Client: The target is a CENP-V/GFA domain-containing protein from Sphingomonadales, or possibly one domain of it.

Its sequence is: MSEAEAAGERRSGGCLCGSVRYETSWPPLLTGVCHCRHCQKQAGTAFSVLVAVPFAALERSGDLTVYEDGSESGNPVMRKFCGKCGSPVFSETPDGMAQGMIFIKAGTLDNPDELEPTVHFWTQSKQNWVTIPQGAVLLEKQ

The starting design, a 64-residue minibinder, is: LDEYLRRYAENGDQEAKRILIEQLENILRQFAGQFSHPMTPKELREAAIALAELLAKMYREKHQ

The predicted pose of the binder on its target:
């Protein structure tokens, strides 16, 4: 990963107001879409799009506000967002971070047009008007 | 991940396929952790196998 970080395989992003910025390795480990109701509420959208990247490859700046989601579980989701503009930017769990994996809300990428989601989670809660492209891996209840 | 995907997609390397699936299981497990609903080992394995085949198909299409 470290050599690839220097090779120009980098992408950038940030929150709406610009106070939070990041740069990360590309391509991501995986790009996934979650259709569960929890993700719909957390993101304020029909679904949440996440890219998984190595934490070691992530450079970030700016102040993040943290919402600890599910603290009773022992593996809470630390939802990190810009406190000035509200943009959700990162999601972290203790288990994921112990393995060096962090998640970025893909809508904060400066160039989201190159995203290639391959897996859709919890499709049983997909909003009716949404169409999932053919060929993606679908997980109805997960 | 990329090396094992390439070996499987190009050559049908079954050891590479096995390792790729293990890596995808781990990535999917961490993704599922974002939703507070852990996947069972069977669900992870099945999804990882399907994902390995999709990624290999995409790789072969890009390198025809």
């Amino acid at each position: 990963m470290s050599e690839a970080e220097a090779a120009g395989e980098r992408r950038s992003g940030g929150c709406l107001c610009g106070s939070v910025r990041y740069e990360t390795s590309w391509p991501p480990l995986l790009t996934g879409v979650c259709h569960c109701r929890h993700c719909q509420k957390q993101a304020g959208t029909a679904f949440s799009v996440l890219v998984a990247v190595p934490f070691a490859a992530l450079e970030r700046s700016g102040d993040l506000t943290v919402y600890e989601d599910g603290s009773e579980s022992g593996n809470p989701v630390m939802r990190k967002f810009c406190g000035k503009c509200g943009s959700p930017v990162f999601s972290e769990t203790p288990d994921g971070m112990a393995q060096g994996m962090i998640f970025i809300k893909a809508g904060t990428l400066d160039n989201p047009d190159e995203l290639e989601p391959t897996v859709h989670f919890w499709t049983q809660s997909k909003q009716n008007w949404v169409t999932i492209p053919q060929g993606a891996v679908l997980l109805e209840k997960q | 991940l990329d090396e094992y995907l390439r070996r499987y997609a190009e050559n049908g390397d079954q050891e590479a396929k096995r390792i790729l699936i293990e890596q995808l299981e781990n990535i999917l497990r961490q993704f599922a952790g974002q939703f507070s609903h852990p996947m069972t080992p069977k669900e992870l394995r099945e999804a990882a196998i399907a994902l390995a085949e999709l990624l290999a198909k995409m790789y072969r299409e890009k390198h025809q």

What does the site look like?

Consultant: Every structure and effect here is computed, and none rests on a measurement. The binder's second helix lies across a largely hydrophobic surface formed by target L30, L50, M101, F103 and F121, bordered by the target's polar R79, S91, D95 and Q99. The third helix runs along target T118, V137 and L139.

Client: Each step changes the incumbent, the best binder so far. Should M39->S bind worse than the starting design?

Consultant: No, it should bind about the same. Binder M39, in the loop before the third helix, rests against target L139 and Q142. The shorter serine reaches only Q142, so the L139 contact seems dispensable here. The start remains the incumbent.

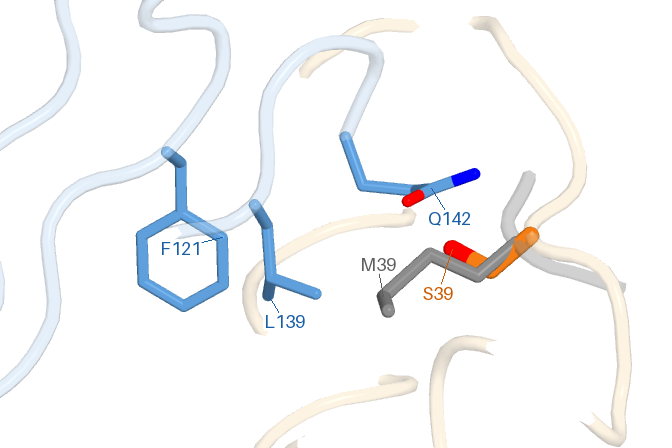
M39->S is shown near target F121, L139 and Q142, with the old side chain gray, the new one orange and target residues blue. These views use one predicted model apiece and draw its polar contacts as dashes; the discussion ignores those that don't recur across predictions.

Client: Does F31->I with A47->L reduce affinity?

Consultant: Yes, predicted affinity falls, and neither is kept. Binder F31, in the second helix, spans target L30, T31, G32, L50, A52, F103 and F121, of which isoleucine retains L30, F103 and F121. In the third helix, leucine at 47 trades target L139 for V119, F121 and V137. Either change could be responsible.

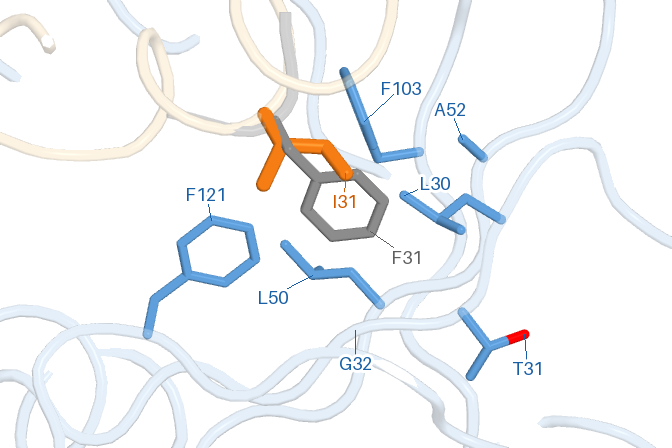
F31->I is shown among target L30, L50, F103 and F121.

Client: Do F31->E and M39->V make a weaker binder?

Consultant: Yes, it is predicted to be weaker, so the incumbent stays. Glutamate holds only target F103 and F121, and the loop valine just grazes target L139. Burying a charge against hydrophobic residues is a likely cost, though the changes are not separated.

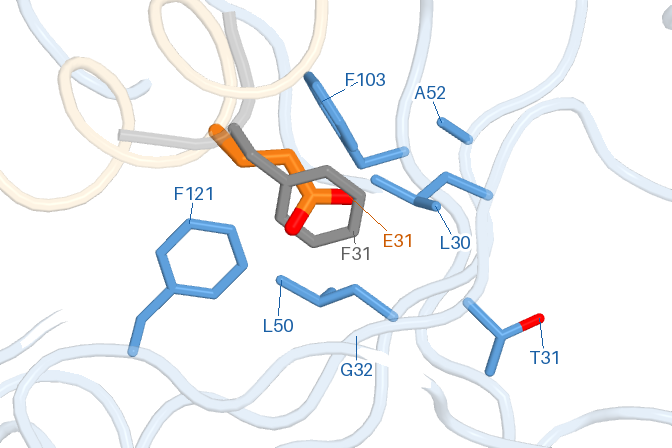
F31->E is shown with target L30, A52, F103 and F121.

Client: Would F31->M with Q34->D bind any differently?

Consultant: No, predicted binding is essentially the same, and the pair is set aside. Methionine keeps target L30, L50, F103 and F121. A turn along the helix, aspartate gives up glutamine's contacts with target L50, R79, S91 and F103 for a backbone hydrogen bond to target S73. The binder shifts, and its Q30 gains hydrogen bonds while its F35 loses contacts, which may balance out.

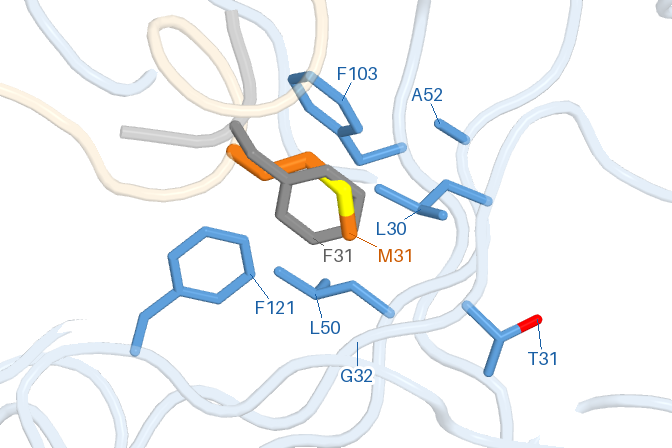
F31->M is shown against target L30, L50, F103 and F121.

Client: Should we expect worse binding from N26->E with Q30->M?

Consultant: No, about the same is expected, so neither is kept. Both lie in the second helix. Glutamate loses asparagine's hydrogen bond to target Q99. Methionine loses glutamine's bond to the backbone of target G96 but lies along target D95, G96, Q99 and M101, so packing may compensate.

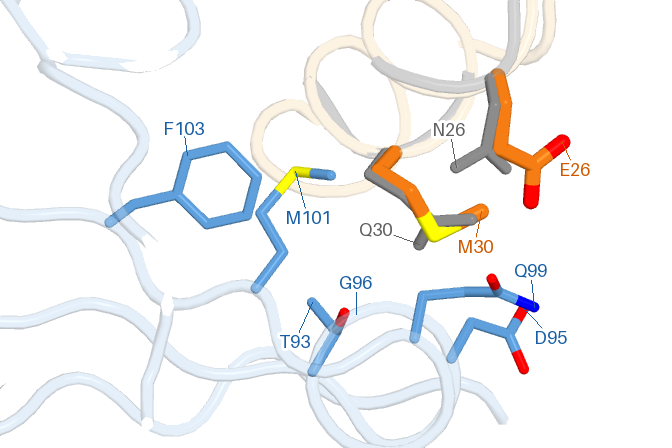
Q30->M and N26->E are shown beside target D95, G96, Q99 and M101.

Client: Does F31->V lower affinity?

Consultant: No, predicted affinity holds level, and the incumbent stays. Valine retains target L50, F103 and F121 while losing L30, T31, G32 and A52. The ring is apparently not essential, so lost bulk alone cannot explain the isoleucine or glutamate results.

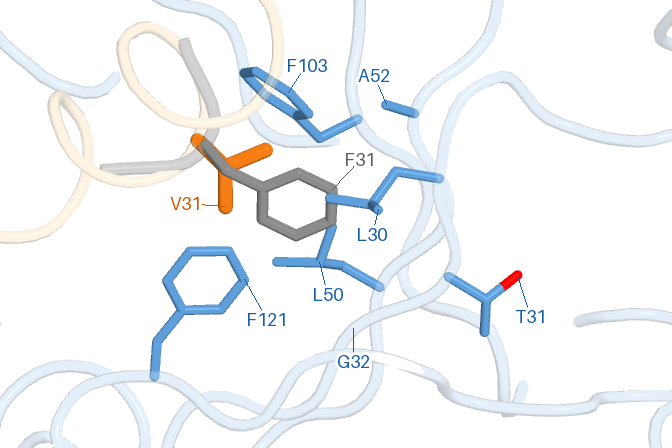
F31->V is shown facing target L30, L50, F103 and F121.

Client: Do N26->I and F31->M weaken the binder?

Consultant: No, they are predicted to strengthen it, and both enter the incumbent. Isoleucine replaces the hydrogen bond to target Q99 with packing against it. Methionine, hydrophobic and flexible, covers everything phenylalanine does except target A52, and binder Q34 gains a hydrogen bond to target S91. The helix may settle better, but the credit belongs to the pair.

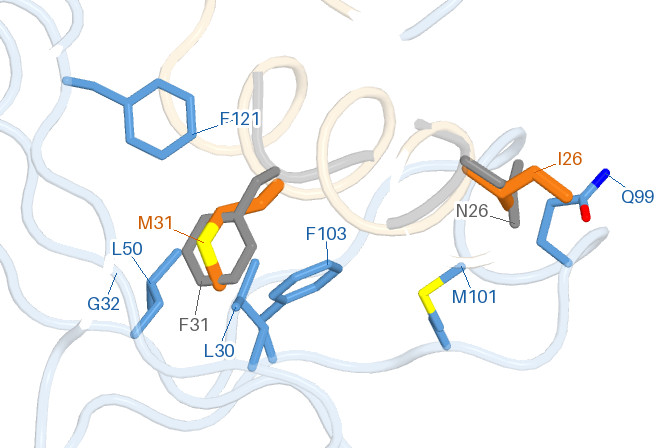
F31->M and N26->I are shown with target L30, Q99, F103 and F121.

Client: Would I26->W alter binding relative to this incumbent?

Consultant: Yes, modelled binding is weaker, so isoleucine stays. Tryptophan adds a hydrogen bond to target Q99 and reaches target M101. However, binder Q30 loses target D95 and Q99, and binder Q34 loses its bond to target S91. The large ring probably unsettles nearby interactions.

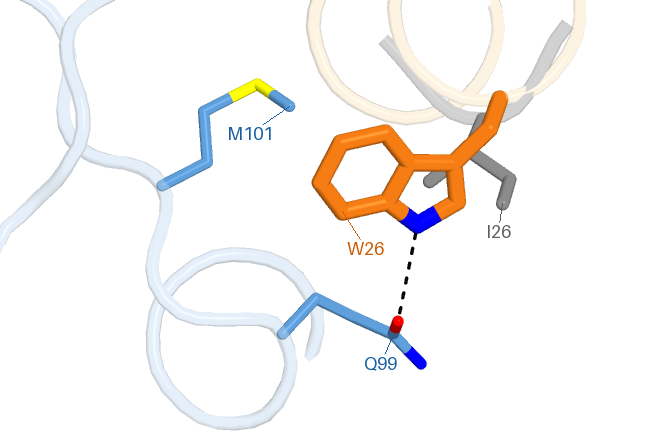
I26->W is shown next to target Q99 and M101.

Client: Should L1->W bind worse than the incumbent?

Consultant: No, it should be comparable, and it is not adopted. At the binder's N-terminus, both leucine and tryptophan lean on target L29, and the extra bulk finds no new partner.

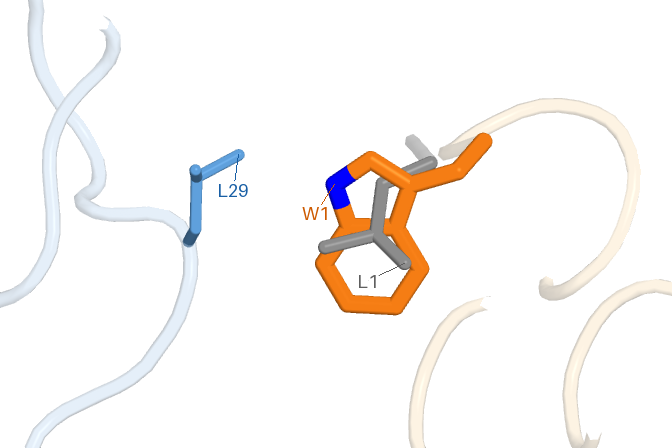
L1->W is shown beside target L29.

Client: Does Q30->G with A56->V reduce affinity?

Consultant: Yes, computed affinity drops, and both are left behind. Binder Q30 lies against target D95, G96, Q99, M101 and F103 and bonds to the G96 backbone. Glycine offers only a backbone hydrogen bond to target T93, and it generally destabilizes helices. Position 56, in the third helix, has no lasting target contact either way, which points to the glycine without proving it.

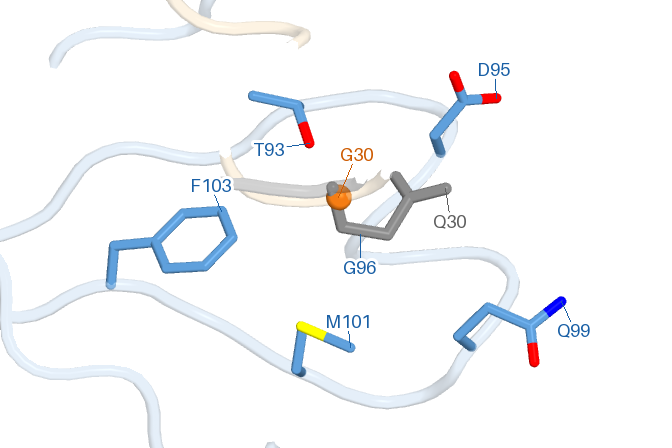
Q30->G is shown with target T93, D95, G96, Q99 and M101.

Client: Do M31->K and L51->F make a weaker binder?

Consultant: Yes, far weaker by prediction, so the incumbent stands. Binder M31 sits in the hydrophobic center, and binder L51, in the third helix, meets target L30, T118 and V137. The variant cannot be placed reliably, so its contacts are unknown. A buried lysine charge or crowding by phenylalanine could each contribute.

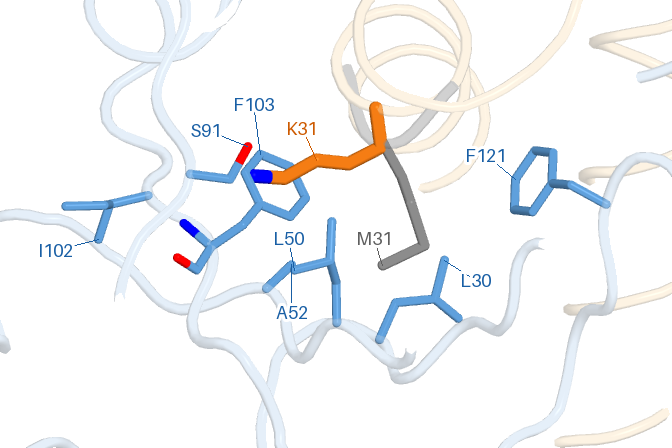
M31->K is overlaid on the incumbent's pose, near target L30, L50, F103 and F121.

Client: Would A50->T with L51->W bind any differently?

Consultant: Yes, it is expected to bind more weakly, and is not kept. Threonine touches target V137, as alanine does. Tryptophan keeps target L30, swaps V137 for V119 and hydrogen-bonds to T118, while binder L28, M31 and M58 all lose contacts. The ring may be too bulky there, although it is not tried alone.

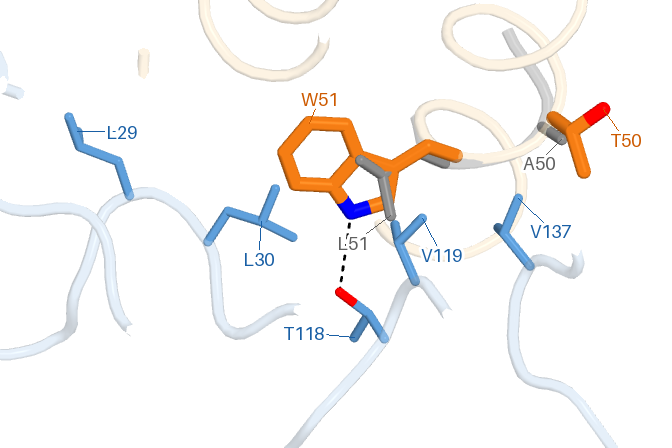
L51->W and A50->T are shown with target L30, T118, V119 and V137.

Client: Should D2->L with A50->I bind worse?

Consultant: No, the prediction is about even, and the incumbent stays. In the first helix, leucine settles against target P27, which aspartate only brushes. Isoleucine at 50 still meets just target V137, and binder L51 loses target T118. Small gains and losses may cancel.

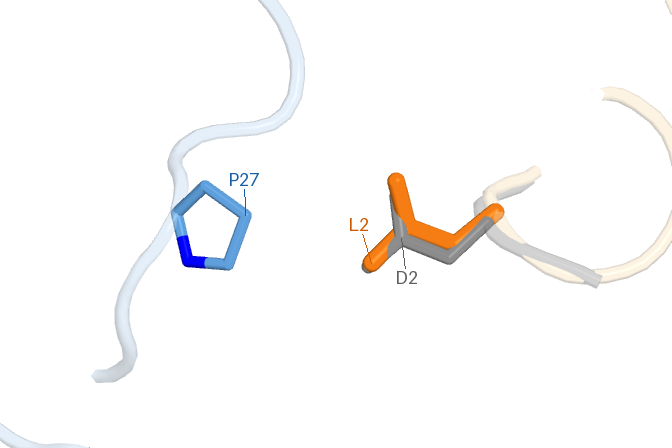
D2->L is shown beside target P27.

Client: Does P38->H reduce affinity?

Consultant: No, it raises predicted affinity and joins the incumbent. Proline, in the loop after the second helix, skims target Q142, while histidine has no persistent target contact. The contacts do not explain the gain. Removing proline's backbone constraint might let the loop relax, but that is conjecture.

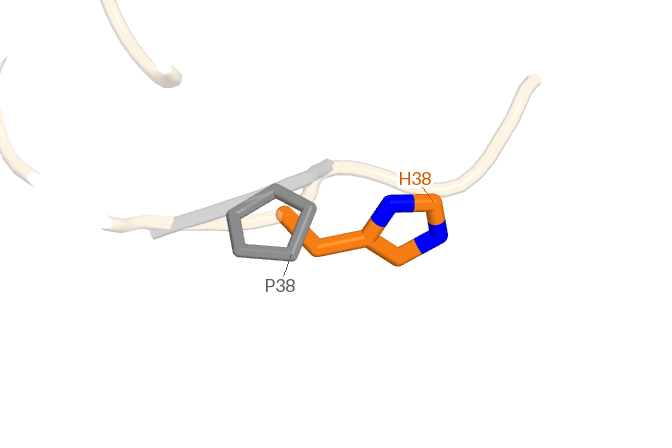
P38->H is shown with no target residue close enough to draw.

Client: Does Q34->Y weaken the binder?

Consultant: Yes, it is predicted to be much weaker, so glutamine stays. In this incumbent, Q34 touches target L50 and F103 and hydrogen-bonds with target R79, S91, E92 and T93. Tyrosine makes plenty of contacts, newly reaching target V77 and K105, but binder Q30 loses target F103, and binder M31 loses target T31 and L50. The ring may prop the helix away from the hydrophobic surface.

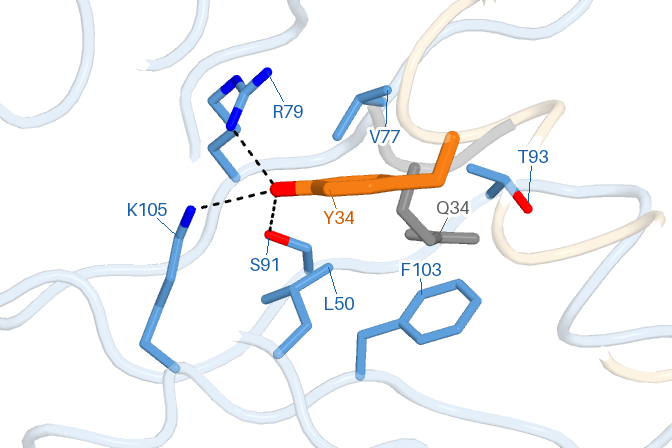
Q34->Y is shown among target V77, R79, S91, T93 and K105.

Client: Would M31->I with A47->L alter binding?

Consultant: Yes, modelled binding is far weaker, and neither is retained. Isoleucine keeps only target F103 and F121, and leucine shifts from target L139 to V137. Binder M39 loses target Q142, as does the hydrogen bond from binder E43. This combination now fares badly in two backgrounds, though each residue's share is unresolved.

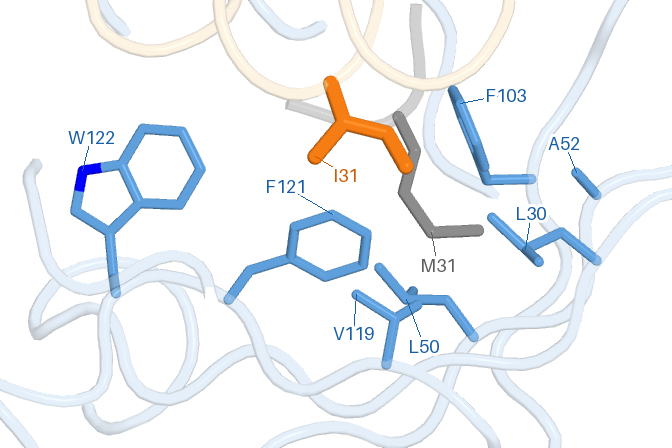
M31->I is shown with target L30, L50, F103 and F121.

Client: Should I26->W with I27->Y bind worse than the incumbent?

Consultant: Yes, it should bind far worse, so both isoleucines stay. Tryptophan adds target M101 to Q99, and the adjacent tyrosine adds target L29 to L30 and M101. Yet binder Q30 loses its packing with target D95, G96 and F103. I26->W is already unfavorable alone in an earlier incumbent, and the larger drop suggests that tyrosine adds crowding.

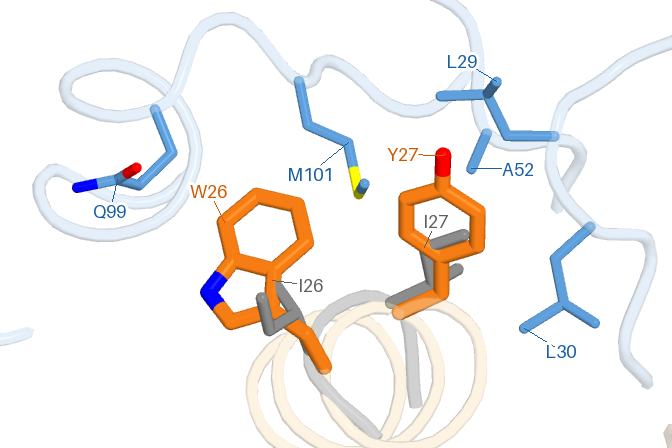
I27->Y and I26->W are shown near target L29, L30, Q99 and M101.

Client: Does D2->F with Q34->A lower affinity?

Consultant: No, predicted affinity rises, and both enter the incumbent. Phenylalanine covers target P27 and L29, a nonpolar patch that aspartate hardly reaches. Alanine sheds glutamine's side-chain hydrogen bonds but keeps target F103 and the backbone bond to target R79. Those side-chain bonds appear dispensable, though neither change can be credited alone.

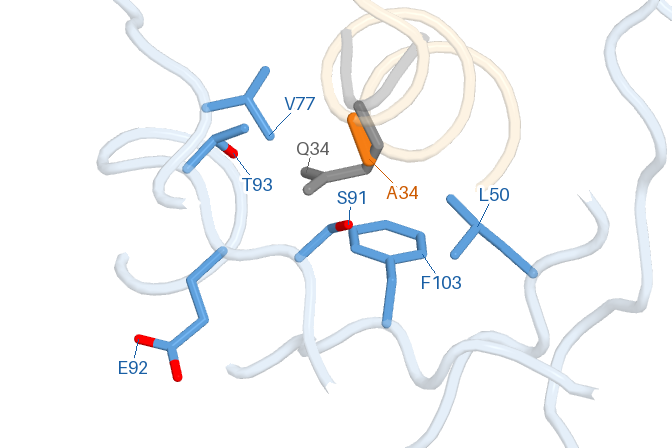
Q34->A is shown with target L50, S91, T93 and F103.

Client: Do F2->N and F35->A make a weaker binder?

Consultant: Yes, a far weaker one is predicted, and both are rejected. Binder F35, ending the second helix, nestles among target G32, V33, C34, C39, S48, L50 and F121, whereas alanine reaches only C34. Asparagine loses target L29 and scarcely meets P27. Earlier incumbents manage with a polar residue at 2, so the vacated space at 35 is the likelier cause, but it is not isolated.

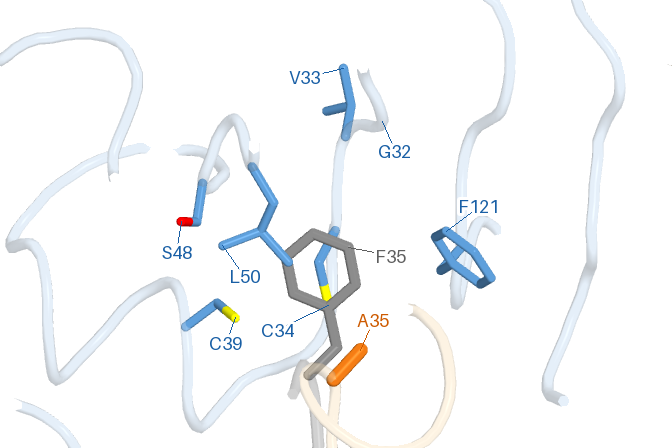
F35->A is shown among target C34, C39, S48, L50 and F121.

Client: Which design is best overall?

Consultant: The one carrying D2->F, N26->I, F31->M, Q34->A and P38->H, which has a confidently modelled interface and is predicted to bind far better than the start.

Its sequence is: LFEYLRRYAENGDQEAKRILIEQLEIILRQMAGAFSHHMTPKELREAAIALAELLAKMYREKHQ

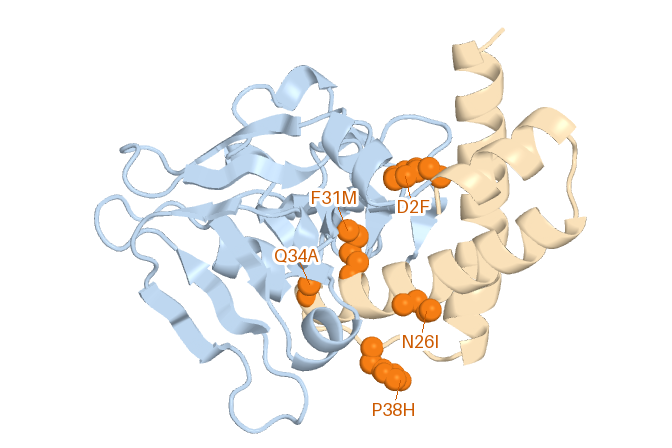
The final complex is shown with the target pale blue, the binder pale orange and side chains that differ from the start as orange spheres.

Client: What does this target want from a binder?

Consultant: The predictions favor a second helix that fits closely against target L30, L50, F103 and F121. Binder position 31 suits a hydrophobic side chain, methionine in the best design, and 35 appears to need the large nonpolar surface of phenylalanine. Position 30 suits a side chain long enough to lie along target D95, G96 and M101, such as glutamine or methionine. Around these, the favored binder has isoleucines at 26 and 27, alanine at 34, phenylalanine at 2 and histidine at 38. Its third helix keeps A47 and L51, with E43 and K62, neither varied here, pairing with target Q142 and E116.

The predictions disfavor tryptophan at binder position 26 and tyrosine at 34. On the less certain evidence of paired changes, they also disfavor a charge at 31, isoleucine at 31 with leucine at 47, large rings at 27 or 51, and stripping back the side chain at 30 or 35. A bigger residue's extra contacts seem to count for little when its neighbors lose theirs.